User: Which surface of Naegleria dihydroneopterin aldolase does this antibody Fv cover?
Target: MPPYSLHDNQVSTSSSSERRNIASIGVLEHRVNCIIGVNPEERVNTQDILIDIEVQYDISQAAASDNVVDTFSYVDLRDLATELATTRKYQLLETFCVEFIDRVEKDYISKGVLSCFIQIKKPEVMKTTKYPYVALKRNFVQF
Starting antibody: VH: QVQLVQSGGGLVKPGGSLRLSCAASGFTVSKYRMSWIRQAPGKGLEWVSDIDPGSGETEYADFVKGRLTISRDNVKNSMYLHMNSLRVEDTAVYYCARFEYPDDVWGQGTLVTVSA VL: EIVMTQSPGTLSLSPGETATLSCRASQMLKYKVVAWYQQRRGQAPRLLIYGASKRATDTPDRFRGSGSGTDFILTISRLEPEDFAVYYCQYITGFTITFGQGTKLEIK

Backbone model:
Amino acid sequence: MPPYSLHDNQVSTSSSSERRNIASIGVLEHRVNCIIGVNPEERVNTQDILIDIEVQYDISQAAASDNVVDTFSYVDLRDLATELATTRKYQLLETFCVEFIDRVEKDYISKGVLSCFIQIKKPEVMKTTKYPYVALKRNFVQF
Amino acid sequence: QVQLVQSGGGLVKPGGSLRLSCAASGFTVSKYRMSWIRQAPGKGLEWVSDIDPGSGETEYADFVKGRLTISRDNVKNSMYLHMNSLRVEDTAVYYCARFEYPDDVWGQGTLVTVSA
Amino acid sequence: EIVMTQSPGTLSLSPGETATLSCRASQMLKYKVVAWYQQRRGQAPRLLIYGASKRATDTPDRFRGSGSGTDFILTISRLEPEDFAVYYCQYITGFTITFGQGTKLEIK
């Protein structure tokens, strides 16, 4: 199976006879006060970070059944980000992003999750810039 | 398998010194916040010290500051607790731990006995 | 500094009963990063609950955590003989790790 960089395969893998409802669910600008960063002052002083999360998933079963057990909650995404941020003392934002996505993949791929995006913003570190950031997106499956 | 294997405990007189060892397998110790926890006989769990991922900054509980020092050897993939000026109240089982939910990793515990 | 205070100190119950263990923080916790540990005699602690309410790997569903703010509860329904142990709550910050003093659950 060739990787789907061939453009018609992504478009053509959606069956025209089976409608797929792909939804985005997530949180924007979730604020967490934590230890993060490589600079010495960052290791001994907390700072706020802003976390954006977006997961794409196939909602066809949940929408058809109207049953909460067939979906998952953006509260779970928020809580995972808070857990990692407040307990792990990450140095690199990149490490946080990768580990967050790894956990989402492990915990939620069986619930129909297709992709995960995370962006972490540090609003307190620059005077002339609103915030520096790191963002990562991983597609768990082609869709 | 992810494991922490401890060694280095024993009996020592007050004022003495010991070094406790905690060897990690299945993960890179410098990637994680690592901790020492102790438990005096018949008592509860008490946090002793942490070492940060990467850069290795350290934190200590107030009761042990100045006498106990945490360190890490990235080549041996191991963490240590250097214990000096030991007192009778330092008698405890010492655990090393990596707190990573939902799957913590704890060492098996090492008994340190400080007795005249 | 945040202190975690557990009650009761000792709880005497019979198998089949329901245990309720409390953990109170000395101030409002900004984040519900609270864990519960079981320690059987002669063993290292075992994680049961994290994030106040999420079961750790292989934790039986009779263990349930709840709470927010200052008050956190571990409920153990349908007690089995292996559940009679000491239980600790834990709170982690970027600077320190704090355990409660423990609740001993003993067979009546």

Model: It covers a helical face bearing Asp76, Glu83, Thr86 and Thr87, the adjoining Arg88–Lys89 loop, and nearby Arg43, Arg103 and Lys106. Numbering is sequential along each chain, and residues without a heavy-chain or light-chain label are the target's. All structures and outcomes here are computational predictions from a model of the interface, not experimental measurements. Each mutant is compared with the template, the best design so far.

User: What happens with heavy-chain Glu100→Gln plus light-chain Tyr50→Leu and Gly94→Ser?

Model: This mutant is far less likely to bind, by the model. In the template, heavy-chain Glu100 pairs with Arg88, light-chain Tyr50 rests against Glu83, and the light-chain Gly94 backbone hydrogen-bonds to Lys89. Glutamine lacks the charge for that pairing, but with no reliable pose, the mutations cannot be judged separately.

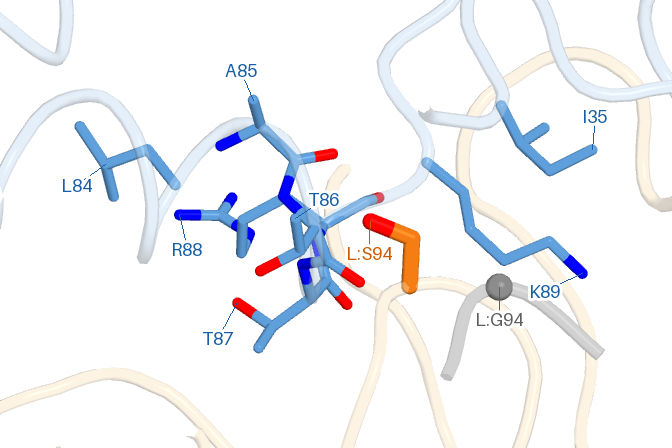
Light-chain Gly94→Ser near Thr86 and Lys89, with the old side chain gray, the new one orange and target residues blue. Dashes in these pictures mark polar contacts in a single prediction; only those that persist from model to model count as bonds in the text.

User: And heavy-chain Arg33→Leu and Glu57→Asp with light-chain Phe95→Ser?

Model: The combination is predicted to diminish binding sharply, and its placement is uncertain. Leucine cannot reproduce the hydrogen bond from heavy-chain Arg33 to the Thr87 backbone. Heavy-chain position 57 gets shorter beside Arg43, and light-chain position 95 loses the ring lying against Ile35, Val44 and Thr46. Any of these could matter.

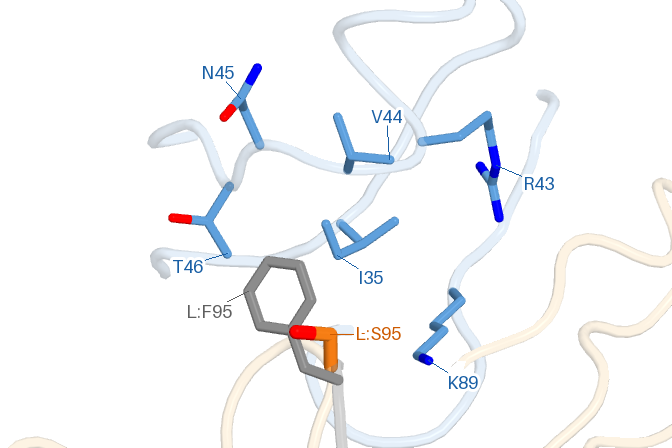
Light-chain Phe95→Ser with Ile35, Val44 and Thr46.

User: What about heavy-chain Glu57→Leu and Asp103→Glu with light-chain Tyr31→Leu?

Model: It is predicted to bind worse, in a different pose. Heavy-chain residue 57 moves from Arg43 to Thr87, and heavy-chain residue 103 loses its salt bridge to Lys106. Light-chain Tyr31 lies against Val32, Thr82 and Thr86 and hydrogen-bonds to the Asn33 backbone, whereas its replacement meets Val38, Arg43 and Gln91. The original contacts may jointly set the orientation.

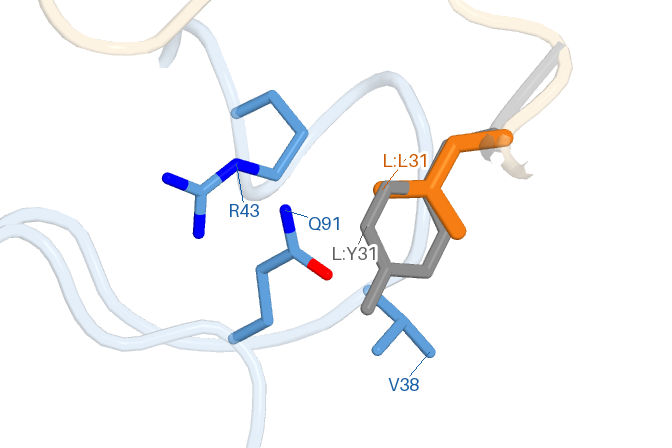
Light-chain Tyr31→Leu with Val38, Arg43 and Gln91.

User: How does heavy-chain Arg33→Lys fare alone?

Model: It is expected to reduce affinity greatly, leaving no dependable pose. The arginine reaches the Thr87 backbone despite sitting near the likewise positive Lys89. Lysine keeps the charge, so arginine's reach or broader hydrogen-bonding group may matter in this template.

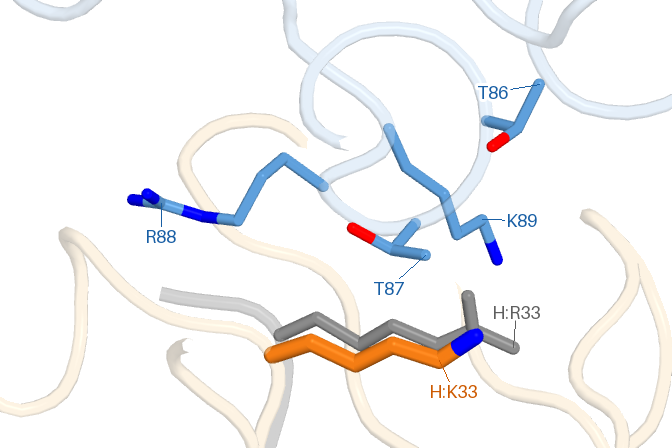
Heavy-chain Arg33→Lys near Thr87, Arg88 and Lys89.

User: Suppose we combine heavy-chain Tyr32→Leu and Arg33→Gly with light-chain Gly94→Thr?

Model: That is predicted to impair binding severely, and the model cannot place the antibody with confidence. Heavy-chain Tyr32 has no lasting contact to lose, but glycine removes the neighbouring side chain that bonds to Thr87. Light-chain position 94 also gains bulk beside Lys89. Their individual effects are unresolved.

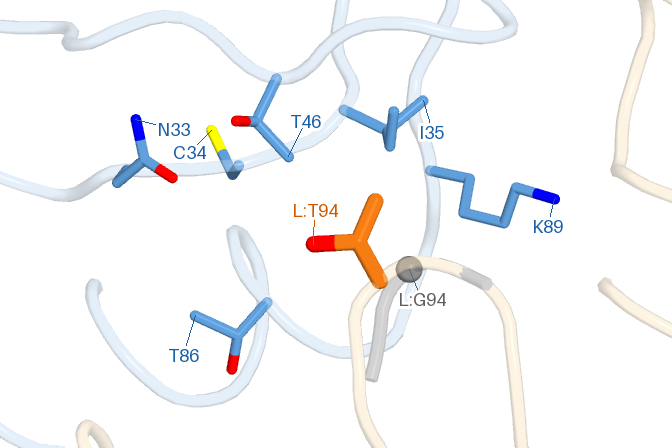
Light-chain Gly94→Thr near Ile35, Thr86 and Lys89.

User: What does heavy-chain Asp52→Glu do?

Model: It is predicted to improve binding, and becomes the template. In CDR-H2, the aspartate forms salt bridges with Arg43 and Lys89. Glutamate instead pairs with Arg88 and hydrogen-bonds to the Lys89 backbone, so its extra length seems to suit this loop. Heavy-chain Pro53 now touches Arg88 and light-chain Phe95 touches Lys89, while heavy-chain Glu57 leaves Arg43.

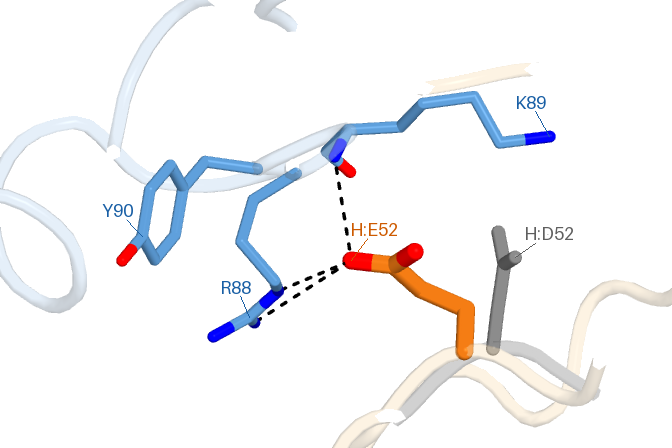
Heavy-chain Asp52→Glu with Arg88, Lys89 and Tyr90.

User: And light-chain Gly94→Ala?

Model: By the model, this mutant is much less likely to bind. In the current template, this CDR-L3 glycine makes a backbone-to-backbone hydrogen bond with Thr86. A methyl group might disturb the loop in this setting, though there is no trustworthy pose to show it.

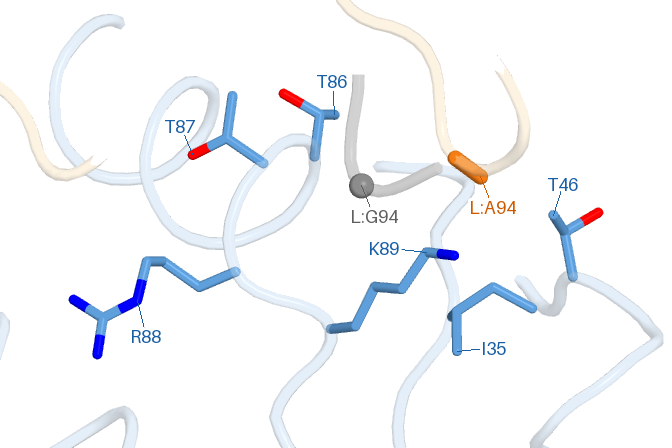
Light-chain Gly94→Ala near Thr86, Thr87 and Lys89.

User: What about heavy-chain Arg33→Lys on this template?

Model: It is predicted to bind far worse. Lysine keeps the hydrogen bond to the Thr87 backbone, but the pose shifts and light-chain Phe95 loses contact with Lys89. That bond alone apparently cannot hold the arrangement.

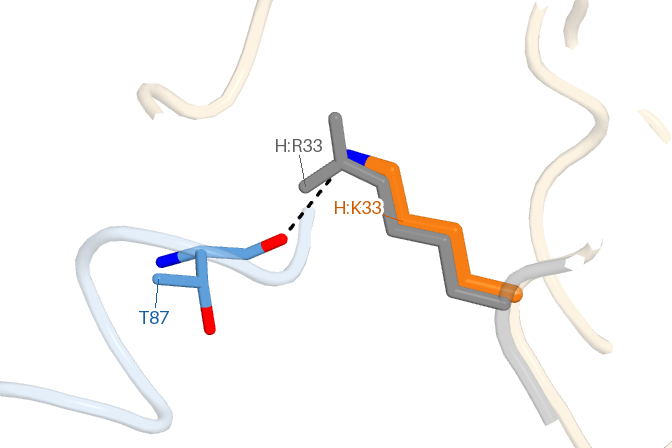
Heavy-chain Arg33→Lys with Thr87.

User: How about light-chain Lys54→His and Thr93→Gln?

Model: The pair is expected to reduce affinity substantially, with no convincing pose. Light-chain Lys54 forms salt bridges with Asp76 and Asp79, which a shorter, mostly neutral histidine would struggle to replace. Light-chain Thr93 only grazes Thr86 and Thr87. The lost charge is a plausible cause, but is not isolated.

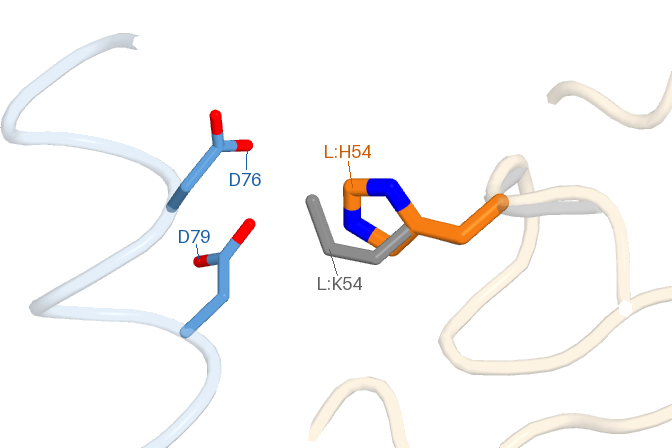
Light-chain Lys54→His near Asp76 and Asp79.

User: And light-chain Thr93→Asn together with Gly94→Ala?

Model: Together they are predicted to boost binding, and both enter the template. Light-chain Ala94 keeps the backbone bond to Thr86 and adds contact with Lys89. Heavy-chain Glu59 also reaches Lys89, while heavy-chain Ser55 leaves Gln91. Light-chain Asn93 merely brushes Thr86 and Thr87, like the threonine. Since alanine fares badly alone, asparagine may help the loop accommodate it.

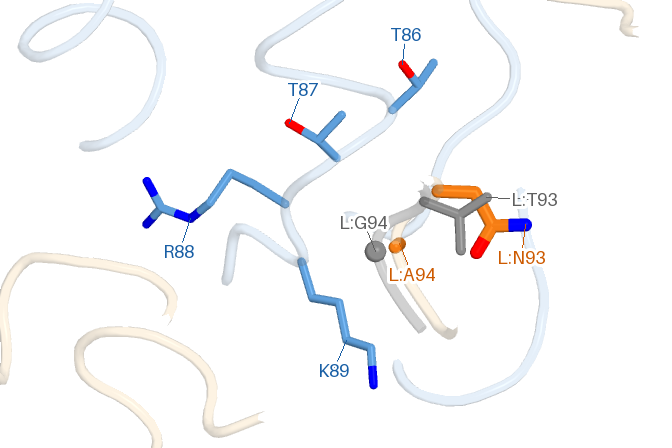
Light-chain Thr93→Asn and Gly94→Ala with Thr86, Thr87 and Lys89.

User: What comes of light-chain Ile92→Arg?

Model: Predicted binding is essentially unchanged, so the template stays. Arginine keeps isoleucine's contact with Thr87 and adds a salt bridge to Glu83. The cost of taking charged groups out of water may offset that pairing.

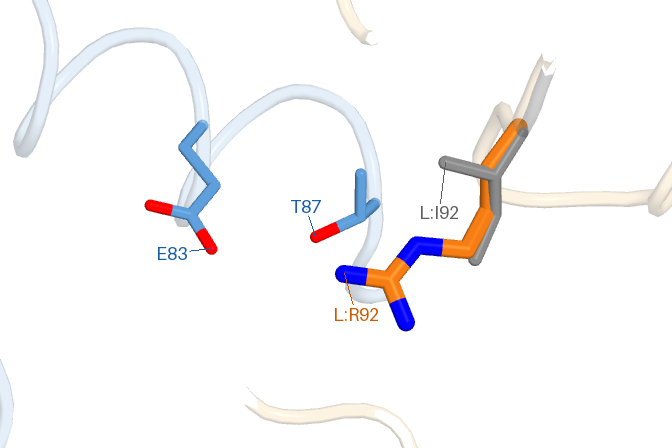
Light-chain Ile92→Arg with Glu83 and Thr87.

User: And heavy-chain Arg33→Lys with the current CDR-L3?

Model: It is predicted to impair binding heavily. Lysine loses the bond to Thr87 and sits near Lys89, where the like charges may repel. Heavy-chain Glu59 and light-chain Phe95 both lose contact with Lys89.

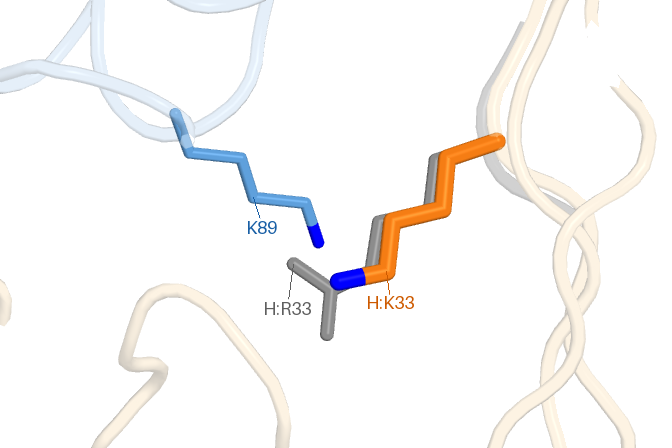
Heavy-chain Arg33→Lys with Lys89.

User: What if heavy-chain Arg33→Lys comes with light-chain Ile92→Arg and Asn93→Thr?

Model: The mutant is far less likely to bind, by the model. All the replaced residues contact Thr87 in the template, light-chain Asn93 only faintly, and no reliable pose shows what follows. It combines the lysine that fares poorly alone with removal of the asparagine that seems to support light-chain Ala94, so either could contribute.

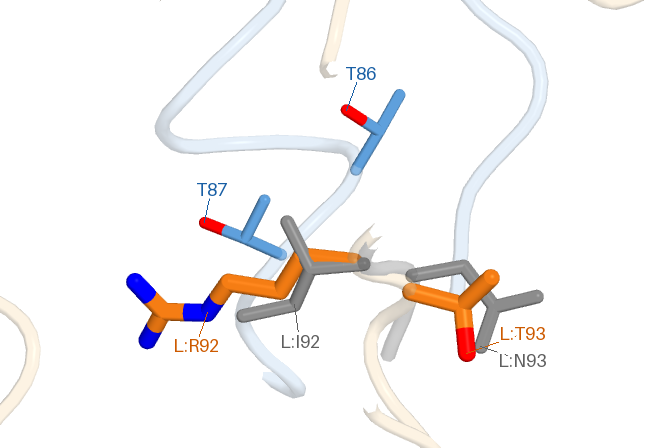
Light-chain Ile92→Arg and Asn93→Thr near Thr86 and Thr87.

User: And heavy-chain Arg33→Lys and Pro102→Gly with light-chain Ile92→Arg?

Model: This set is expected to enhance affinity, and all three mutations join the template. Heavy-chain Lys33 bonds to the Thr87 backbone and lies against Arg88, while light-chain Arg92 pairs with Glu83. Heavy-chain Pro102 skims Arg103, and the glycine has no steady contact, yet its neighbours gain some. Heavy-chain Glu100 takes over the Arg88 salt bridge from heavy-chain Glu52 and bonds through its backbone to Arg103, and heavy-chain Tyr101 bonds to the Asp76 backbone. Glycine may let CDR-H3 settle differently, but no mutant isolates it.

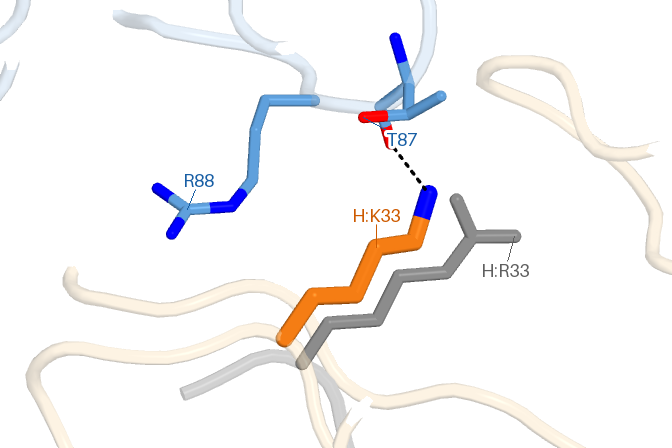
Heavy-chain Arg33→Lys with Thr87 and Arg88.

User: What about heavy-chain Lys33→Leu with light-chain Ala94→Thr?

Model: The pair is predicted to diminish binding, and the template stands. Leucine gives up the Thr87 hydrogen bond and hardly meets Thr87 or Arg88. Threonine keeps alanine's contacts, adding Ile35 and another bond to the Thr86 backbone. Arg88 switches back to heavy-chain Glu52, and heavy-chain Asp103 pairs with Arg103, but the newly gained bonds of heavy-chain Glu100 and Tyr101 disappear. Those losses may outweigh the gains.

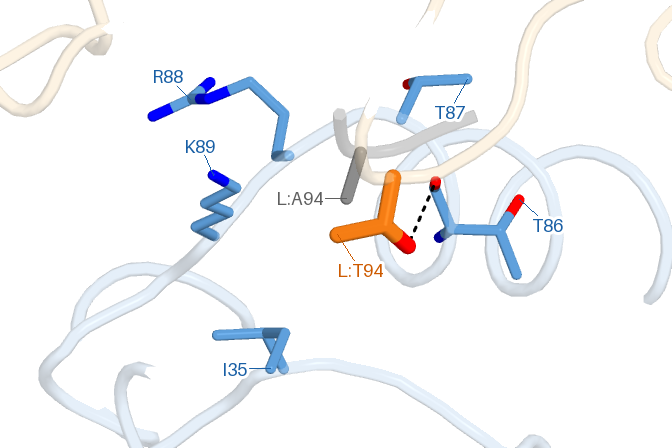
Light-chain Ala94→Thr with Ile35, Thr86 and Lys89.

User: Which design comes out best overall?

Model: The one carrying heavy-chain Arg33→Lys, Asp52→Glu and Pro102→Gly with light-chain Ile92→Arg, Thr93→Asn and Gly94→Ala. It is predicted to bind far better than the start, with a confidently modelled interface.
Its sequence: VH: QVQLVQSGGGLVKPGGSLRLSCAASGFTVSKYKMSWIRQAPGKGLEWVSDIEPGSGETEYADFVKGRLTISRDNVKNSMYLHMNSLRVEDTAVYYCARFEYGDDVWGQGTLVTVSA VL: EIVMTQSPGTLSLSPGETATLSCRASQMLKYKVVAWYQQRRGQAPRLLIYGASKRATDTPDRFRGSGSGTDFILTISRLEPEDFAVYYCQYRNAFTITFGQGTKLEIK

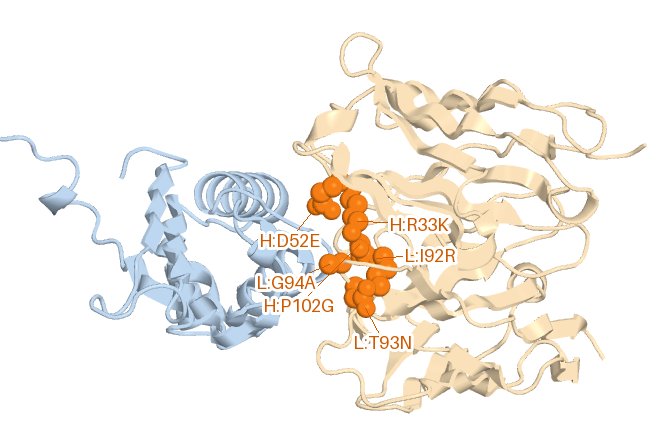
The final complex, with the target pale blue, the antibody pale orange and side chains that differ from the start as orange spheres.

User: So what does this target want from a binder?

Model: The predictions favor a close fit around Thr86 through Lys89. Heavy-chain position 33 suits a long hydrogen-bond donor reaching the Thr87 backbone: arginine, or lysine when accompanied by heavy-chain Gly102 and light-chain Arg92. Light-chain position 94 suits a small residue bonding to the Thr86 backbone, with alanine favored only beside light-chain Asn93.

Around that centre, the favored design matches charges. Heavy-chain Glu52 lies against Arg88 and Lys89, while heavy-chain Glu57, Glu59, Glu100 and Asp103 pair with Arg43, Lys89, Arg88 and Lys106, respectively. Light-chain Lys54 meets Asp76 and Asp79, and light-chain Arg92 meets Glu83. Aromatic rings supply packing: heavy-chain Tyr101 at Leu80 and Glu83, light-chain Tyr31 at Val32 and Thr82, and light-chain Phe95 at Ile35.

The predictions disfavor mutants that strip these charges, rings or the donor, though that evidence comes from combined mutations. They also caution against judging a conservative mutation or an added salt bridge apart from its neighbours.